The binder covers a patch made mostly of β-strands and their connecting loops on a lipocalin family protein from Edaphocola. The patch mixes aromatic and aliphatic side chains with charged ones, several of them acidic. Every structure and outcome here is a computer prediction, with binding judged from a modelled interface rather than measured.

Target sequence: MNRMKMMTVACALLLSSCGGTDTEDADTIEIPVEHKAVVTPELLMGDWVEPNPIDADELQGIELLKDGKAKSINMETLQYANWYITEGKLALVVKSIGIHTSSIDTLIYTVERLTDKEMILKDRDVTISYTKQ

Starting antibody Fv: VH: EVQLVESGGGLVQPGGSLRLSCAASGFSIIYYPIHWVRQAPGKGLEWVASIIVAAGKTYYADSVKGRFTISADTSKNTAYLQMNSLRAEDTAVYYCAREEDDGFSYWGQGTLVTVSS VL: DIQMTQSPSSLSASVGDRVTITCRASQRLSDDSTLAWYQQKPGKAPKLLIYSYDELASGVPSRFSGSRSGTDFTLTISSLQPEDFATYYCQQVNLKGGSTFGQGTKVEIK

Predicted starting complex, target first:
């Protein structure tokens, strides 16, 4: 599915007949392929924050540091350690801390948007919108 | 421009050792996985090993586990494949490769390793 | 560990023929995996043709296409050209590590 950004893409996505224009006979109409963001280490590095989902007065997020290092911002159970780029996606190595155990996993996110101020990550049904501090 | 250049191949006796180099330019190996793929004469491609420098992770094919070690020197932007206890069946052209999008888009030209008495 | 089995091992075809090469995974690929196709000519490194199951790599002619059905993956050349005589490989790529190639399919002139 190549249809993102609720603004424009939603109309094209939901409407195999959006305004009746792109019905099969639309000769050159191209359903916009959602272009993946250009993902580079230079654009990724920084402090990325979002409102805490439980307490919107608190910020939480990820520091993406030089040399593939990462740190969590105001998160106790998810401790980011490293990041890298694989297949144009952001991979985050994270330590999850439980009651009597901890685990290390790699979370892989499609980068839907990446600018000097915004980063939108997606994994299936989960979308996370970060602002760079 | 992204480039990968392998070196270090040659003739070696069974049981011997050899170290291959994969010098990268146009990108930093810290942020992108590097892969080794080999091809025996007249045979198909076989993935050998991968390194994810940022995560400190290495992966090996079963055929080489315990004998080969992949590593990197980030100051030289170079990955290495240390091959020990070499066998005749390790004879191959060895390529290094990097992903772009969902495939190995960048390959070196390969370096030949011949394991023979 | 996923095995990729290609068929046929080799085939002979004429310029203009439609060619189909199949790759079968030993189990369903996870969400962290993808599939790619490569062309290789003698003495050369492999060249990426298809990534993400069915996406054409940059500069690859539109006569090449990929498709998937369950654990079966197909590379199709709609009208074989003289420069398409080569060996073709599928590859399962795992985003968290590891990779597996099929054994290859040699396409020869009839």
């Amino acid at each position: 599915m190549n249809r993102m950004k609720m603004m424009t893409v939603a109309c094209a996505l939901l409407l195999s007949s959006c305004g009746g224009t792109d019905t099969e006979d639309a000769d050159t109409i191209e359903i916009p392929v959602e272009h993946k963001a250009v993902v580079t280490p230079e654009l990724l590095m920084g402090d990325w924050v979002e409102p805490n989902p439980i307490d919107a007065d608190e910020l939480q997020g990820i520091e993406l540091l030089k040399d593939g290092k990462a740190k969590s911002i105001n998160m106790e159970t998810l401790q980011y350690a490293n990041w890298y780029i694989t297949e144009g996606k952001l991979a985050l190595v994270v330590k999850s801390i439980g009651i009597h155990t901890s685990s290390i996993d790699t979370l892989i996110y499609t980068v839907e948007r990446l600018t000097d101020k915004e980063m939108i990550l997606k994994d299936r049904d989960v979308t996370i919108s970060y602002t760079k501090q | 421009e992204v480039q990968l250049v392998e070196s270090g191949g040659g003739l070696v006796q069974p049981g011997g050792s050899l170290r291959l180099s994969c010098a990268a330019s146009g990108f930093s190996i810290i942020y992108y996985p590097i892969h080794w793929v080999r091809q025996a004469p007249g045979k198909g491609l076989e993935w050998v090993a991968s390194i994810i420098v940022a995560a400190g992770k290495t992966y090996y094919a079963d055929s080489v586990k315990g004998r080969f070690t992949i590593s990197a020197d980030t100051s030289k932007n170079t990955a290495y494949l240390q091959m020990n206890s070499l066998r005749a069946e390790d004879t191959a052209v060895y390529y290094c490769a990097r992903e772009e999008d969902d495939g190995f888009s960048y390959w070196g030209q390969g370096t030949l390793v011949t394991v023979s008495s | 560990d996923i095995q990729m089995t290609q068929s046929p091992s080799s085939l002979s075809a004429s310029v203009g023929d439609r060619v189909t090469i199949t790759c079968r995974a030993s189990q369903r690929l996870s969400d962290d995996s993808t599939l790619a196709w490569y062309q290789q000519k003698p003495g050369k490194a492999p060249k990426l043709l298809i990534y993400s199951y069915d996406e054409l790599a940059s500069g690859v002619p539109s006569r090449f296409s990929g498709s998937r059905s369950g654990t079966d993956f197909t590379l199709t050349i709609s009208s074989l050209q003289p420069e398409d005589f080569a060996t073709y490989y599928c590859q399962q790529v795992n985003l968290k590590g590891g990779s597996t190639f099929g054994q290859g399919t040699k396409v020869e002139i009839k």

Binder residues are marked HC (heavy chain) or LC (light chain), and unmarked residues belong to the target. Numbering runs sequentially along each chain rather than following an antibody scheme. Each step modifies, and is compared with, the current lead, initially the starting Fv.

## Step 1: LC L95I

LC L95I, in CDR-L3, is predicted to diminish binding. Both leucine and isoleucine lie against E87 and I108, but neighbouring LC K96 loses its hold on T106, including a hydrogen bond. Branching closer to the backbone may disturb the loop, at a cost that new polar contacts from the heavy chain do not repay.

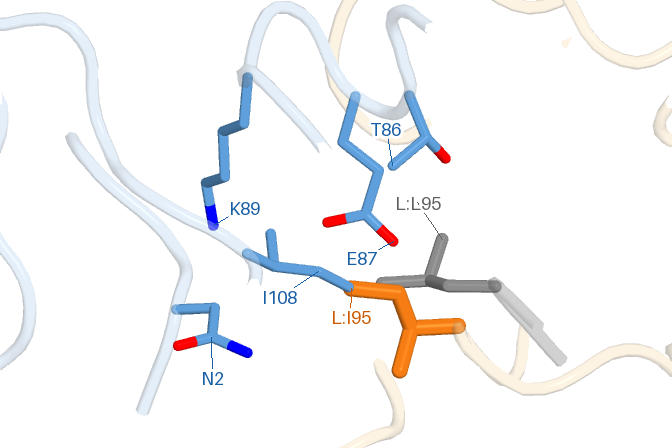
LC L95I, with the old side chain in gray, the new one in orange and target residues, including E87, K89 and I108, in blue. Throughout, dashed lines are the polar contacts of just the one model drawn; the text goes by what most predictions agree on, which may be fewer bonds.

## Step 2: HC A55V and LC L95I

With HC A55V and LC L95I together, predicted binding is weaker. The CDR-H2 valine reaches N82 and V93 as well as alanine's partner Y84. However, LC I95 slips away from E87 and I108, and the salt bridge from LC D31 to R124 disappears, which may outweigh the added packing.

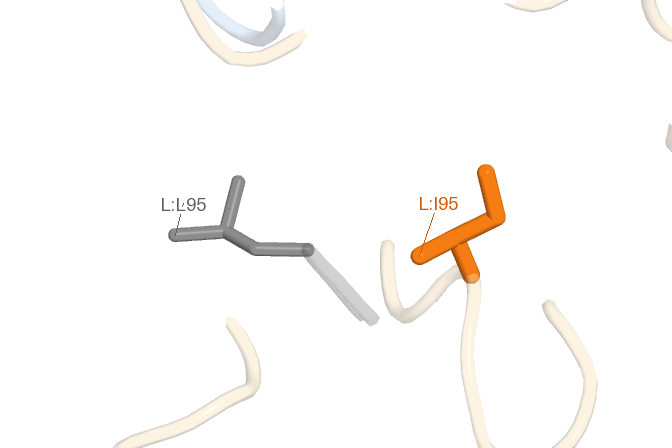
LC L95I, with the old binder laid onto the new pose and no target residue near enough to draw.

## Step 3: HC A55V and LC T34I

Pairing HC A55V with LC T34I makes predicted affinity fall. Valine again meets N82, Y84 and V93, while the CDR-L1 isoleucine gives up threonine's faint contact with E87. These contacts do not clearly explain the decline.

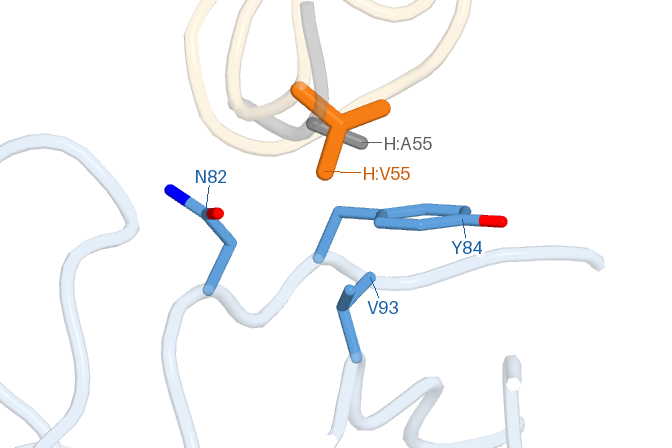
HC A55V beside N82, Y84 and V93.

## Step 4: HC E99Y and LC K96R

HC E99Y with LC K96R is predicted to boost binding. In CDR-H3, HC E99 hydrogen bonds to T86 and the E87 backbone, but holds its negative charge beside that of E87. Tyrosine only grazes E87. At LC 96, arginine keeps lysine's hydrogen bond to the T106 backbone, though in this model it lacks the D105 salt bridge and the packing on T106 and I108.

Relief of charge repulsion plausibly outweighs the lost contacts, but neither replacement is tested alone. Both are carried forward.

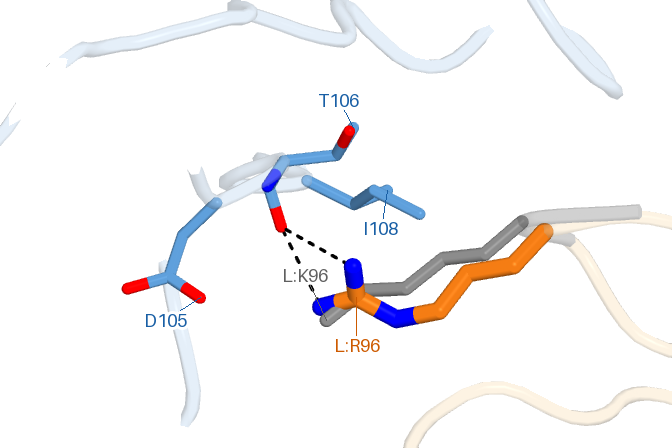
LC K96R with D105, T106 and I108.

## Step 5: HC D102N

Predicted affinity rises with HC D102N. The aspartate only skims K36 and V38, whereas asparagine settles against V38, and LC T34 now rests on E87. A neutral amide of similar size is probably easier to place against a nonpolar side chain near an acidic loop. The replacement joins the current lead.

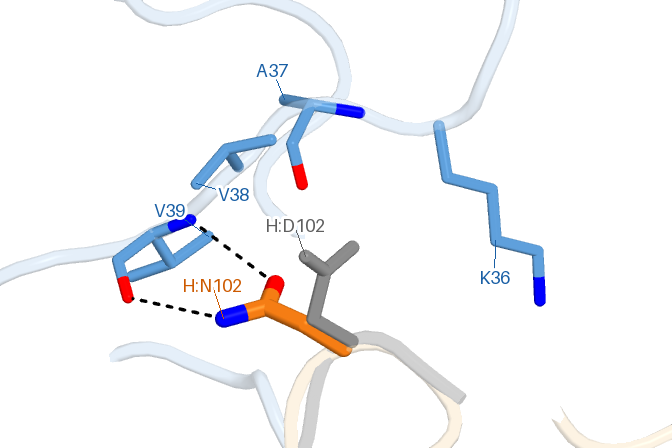
HC D102N alongside K36, A37, V38 and V39.

## Step 6: LC Y51K

LC Y51K leaves predicted binding about the same and is not kept. This framework tyrosine hardly reaches K36, and lysine finds no stable partner, suggesting a position at the margin of the interface.

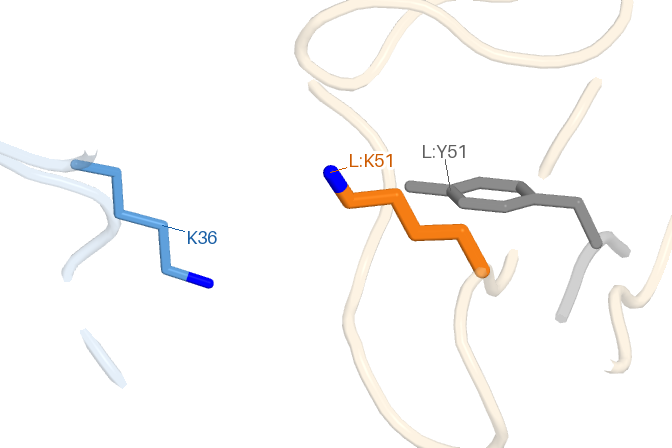
LC Y51K near K36.

## Step 7: HC Y31R and LC D31N

After HC Y31R and LC D31N, predicted binding is far weaker. In the current lead, HC Y31 of CDR-H1 nestles among P41, D67, G68 and W83 and hydrogen bonds to the backbones of D67 and I85, while LC D31 pairs with R124. The variant cannot be placed reliably on the target, so loss of the ring, the salt bridge or both is only an inferred cause.

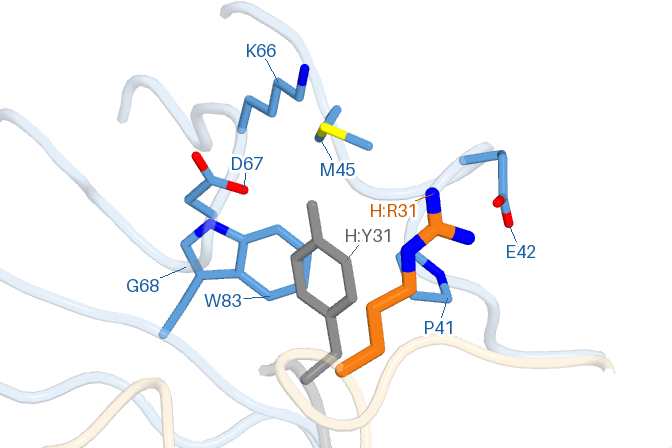
HC Y31R laid onto the earlier pose, among P41, D67, G68 and W83.

## Step 8: HC A55G and LC L95D

HC A55G plus LC L95D is predicted to diminish binding sharply. Beforehand, HC A55 touches Y84 and LC L95 sits against E87, K89 and I108. The variant has no dependable modelled position, but aspartate would bring a negative charge beside acidic E87 and nonpolar I108, a likely mismatch with both.

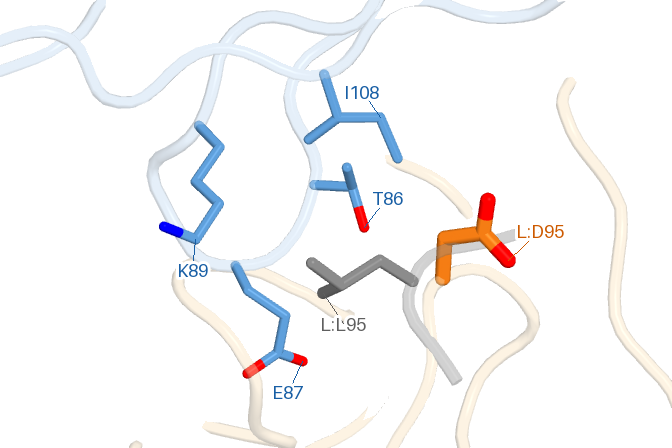
LC L95D superposed on the earlier pose, with T86, E87, K89 and I108.

## Step 9: HC Y31E and HC A54L

With HC Y31E and HC A54L, predicted affinity falls steeply, and the binder's placement becomes uncertain. Glutamate would swap the well-packed ring for an acid beside D67. Leucine might crowd the spot where the HC A54 backbone hydrogen bonds to N82. Either could be responsible.

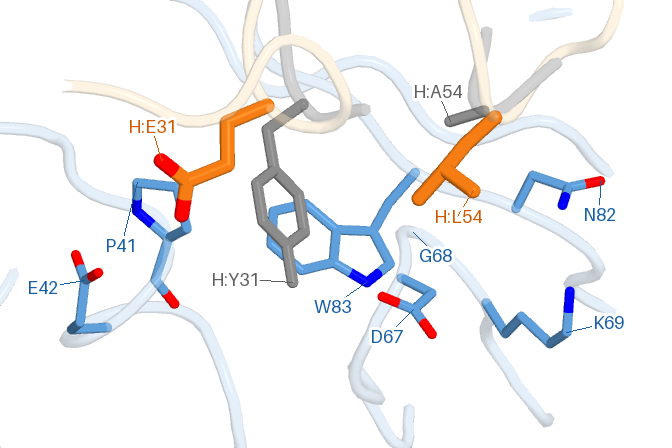
HC Y31E and HC A54L laid onto the earlier pose, near P41, D67, N82 and W83.

## Step 10: HC P33E and LC Y51M

Combining HC P33E with LC Y51M gives much weaker predicted binding. The proline lies on Y84 and T86, whereas LC Y51 merely brushes K36. No trustworthy complex emerges, but trading a rigid, packed residue for a flexible acid seems the likelier cause.

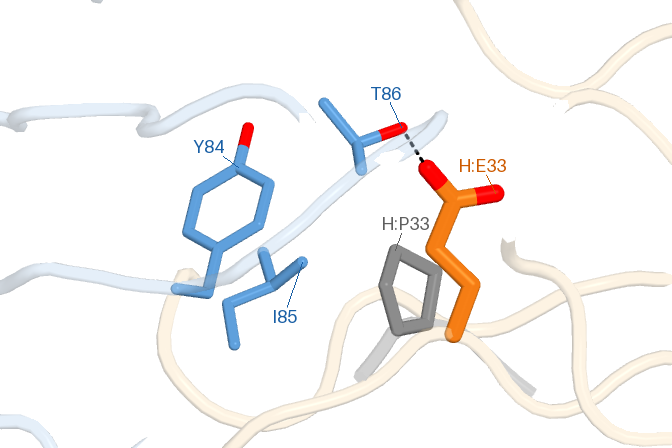
HC P33E with Y84, I85 and T86.

## Step 11: HC A55G and HC Y99L

Predicted affinity holds roughly steady with HC A55G and HC Y99L, and neither is adopted. Glycine loosens the contact with Y84 while HC A54 picks it up, and leucine loses only a marginal touch on E87. That glycine is tolerated here points to LC L95D as the main problem in step 8.

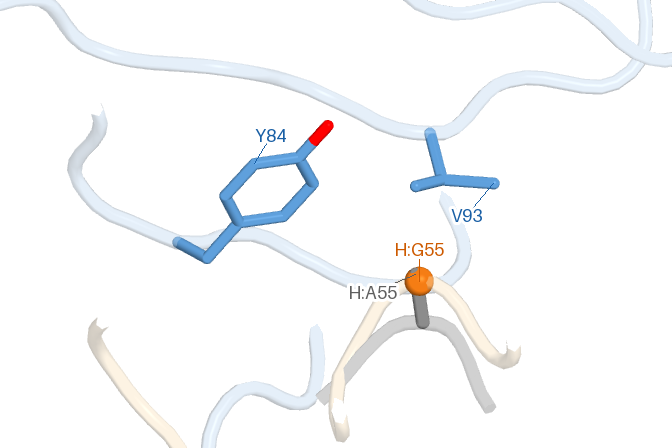
HC A55G next to Y84 and V93.

## Step 12: HC Y99E and HC N102Y

HC Y99E and HC N102Y together are predicted to diminish binding greatly. Glutamate recovers its hydrogen bonds to T86 and the E87 backbone, along with the like-charge encounter. HC Y102 leaves V38 for E87 and K89, and LC L95 loses I108. The result fits a penalty for acid near E87, although the bulky tyrosine may contribute too.

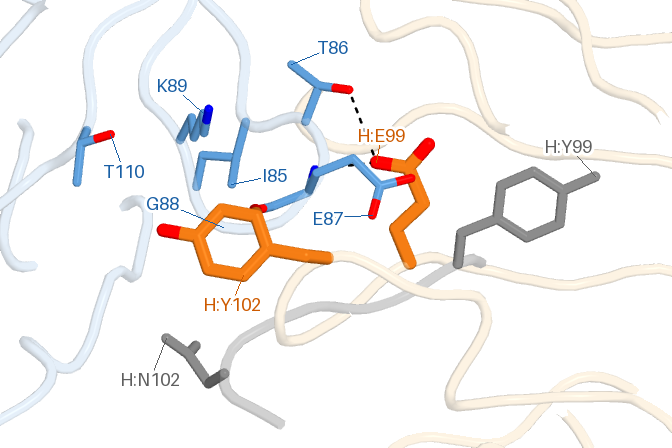
HC N102Y and HC Y99E near T86, E87 and K89, with the old binder laid onto the new pose.

## Step 13: LC Y51W

With LC Y51W, predicted binding is essentially unchanged. Tryptophan leans on K36 more fully than tyrosine does, but packing at this edge appears to be worth little. The current lead keeps its tyrosine.

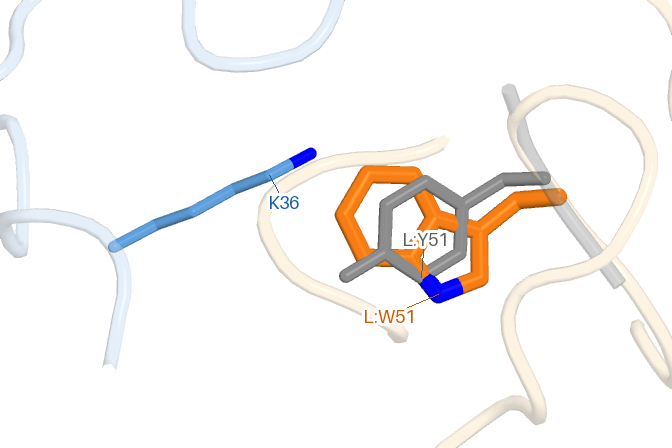
LC Y51W beside K36.

## Step 14: HC Y31R and HC A55I

Predicted affinity falls a long way with HC Y31R and HC A55I, and the model settles on no reliable arrangement. Arginine removes the ring that fits between P41 and W83, and isoleucine adds bulk where alanine meets Y84. The parallel with step 7 casts suspicion on HC Y31R without isolating it.

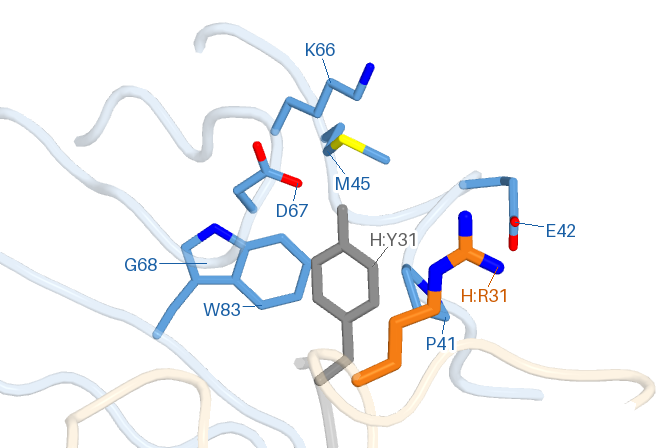
HC Y31R overlaid on the earlier pose, with P41, K66, D67 and W83.

## Step 15: HC I52V and LC T34A

HC I52V with LC T34A makes little difference to predicted binding, and both are set aside. Valine preserves isoleucine's contact with Y84, while alanine retains just a trace of threonine's contact with E87. Both positions seem to accept a smaller side chain.

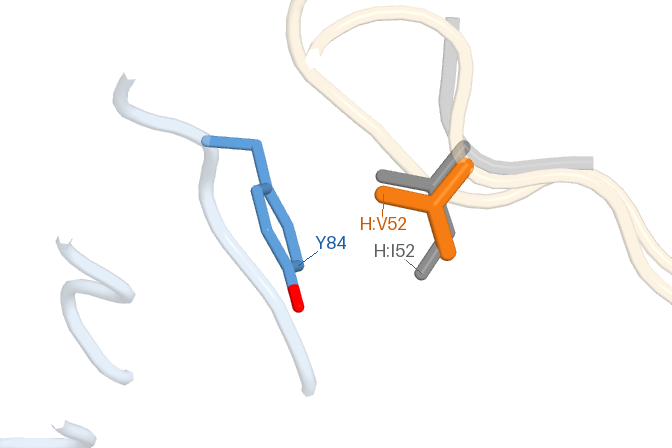
HC I52V and Y84.

## Step 16: HC Y31F

HC Y31F keeps predicted affinity about level, so the current lead stands. Phenylalanine loses the contacts with D67, including the hydrogen bond, but stays against P41, G68 and W83, adds K66 and preserves the backbone bond to I85. The ring apparently matters more than its hydroxyl.

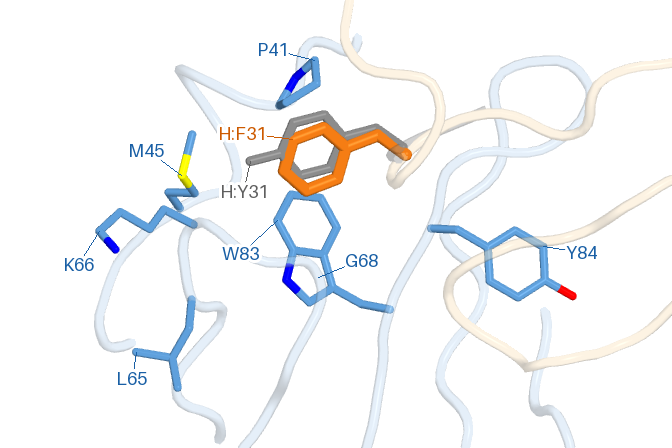
HC Y31F among P41, K66, G68 and W83.

## Step 17: HC E100Y

Predicted binding is stronger with HC E100Y, which is kept. Glutamate places another negative charge near E87, whereas tyrosine packs against that residue and hydrogen bonds to it through its own backbone. HC Y99 also closes onto E87, and HC D101 bonds to the G88 backbone, though two light-chain contacts lapse. Removing the repulsion probably lets CDR-H3 fit more closely.

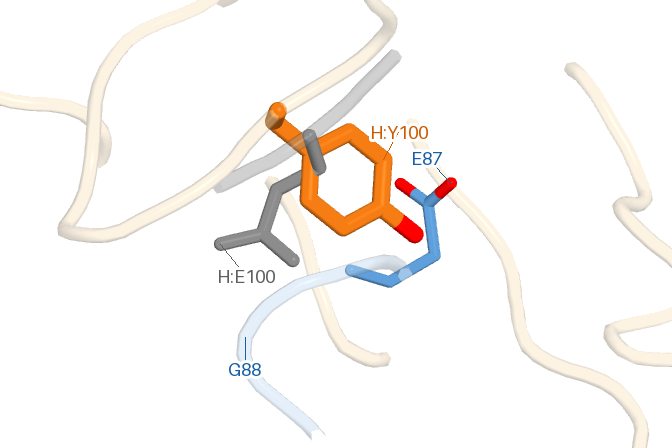
HC E100Y with E87 and G88.

## The resulting design

The best design carries HC E99Y, HC E100Y, HC D102N and LC K96R, and its predicted binding is far stronger than that of the starting Fv, with a confidently modelled interface.

Final sequence: VH: EVQLVESGGGLVQPGGSLRLSCAASGFSIIYYPIHWVRQAPGKGLEWVASIIVAAGKTYYADSVKGRFTISADTSKNTAYLQMNSLRAEDTAVYYCARYYDNGFSYWGQGTLVTVSS VL: DIQMTQSPSSLSASVGDRVTITCRASQRLSDDSTLAWYQQKPGKAPKLLIYSYDELASGVPSRFSGSRSGTDFTLTISSLQPEDFATYYCQQVNLRGGSTFGQGTKVEIK

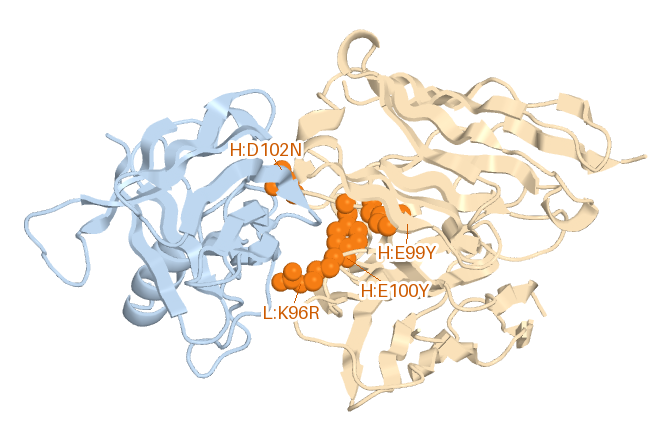
The whole final complex, with the target in pale blue, the binder in pale orange and side chains that differ from the start as orange spheres.

## What this target wants

The predictions favor neutral side chains at HC 99, 100 and 102, since every improvement removes an acid from one of them. In the final model, tyrosines at HC 99 and 100 cover E87, although leucine also appears acceptable at HC 99. HC N102 rests on V38 and hydrogen bonds to the V39 backbone.

They also favor an aromatic ring at HC 31 against P41 and W83, proline at HC 33 and compact nonpolar residues at HC 52, 54 and 55 around Y84, and leucine at LC 95 against I108. Charges appear well placed where they have an opposite partner, as LC D31 does in R124 and LC R96 does in D105 in the final model. Varying LC 51 offers little.

The replacements to avoid, as inferred largely from paired changes, are acids at HC 99, HC 100 or LC 95 beside E87, charged residues at HC 31 or 33, and β-branched side chains at HC 55 or LC 95.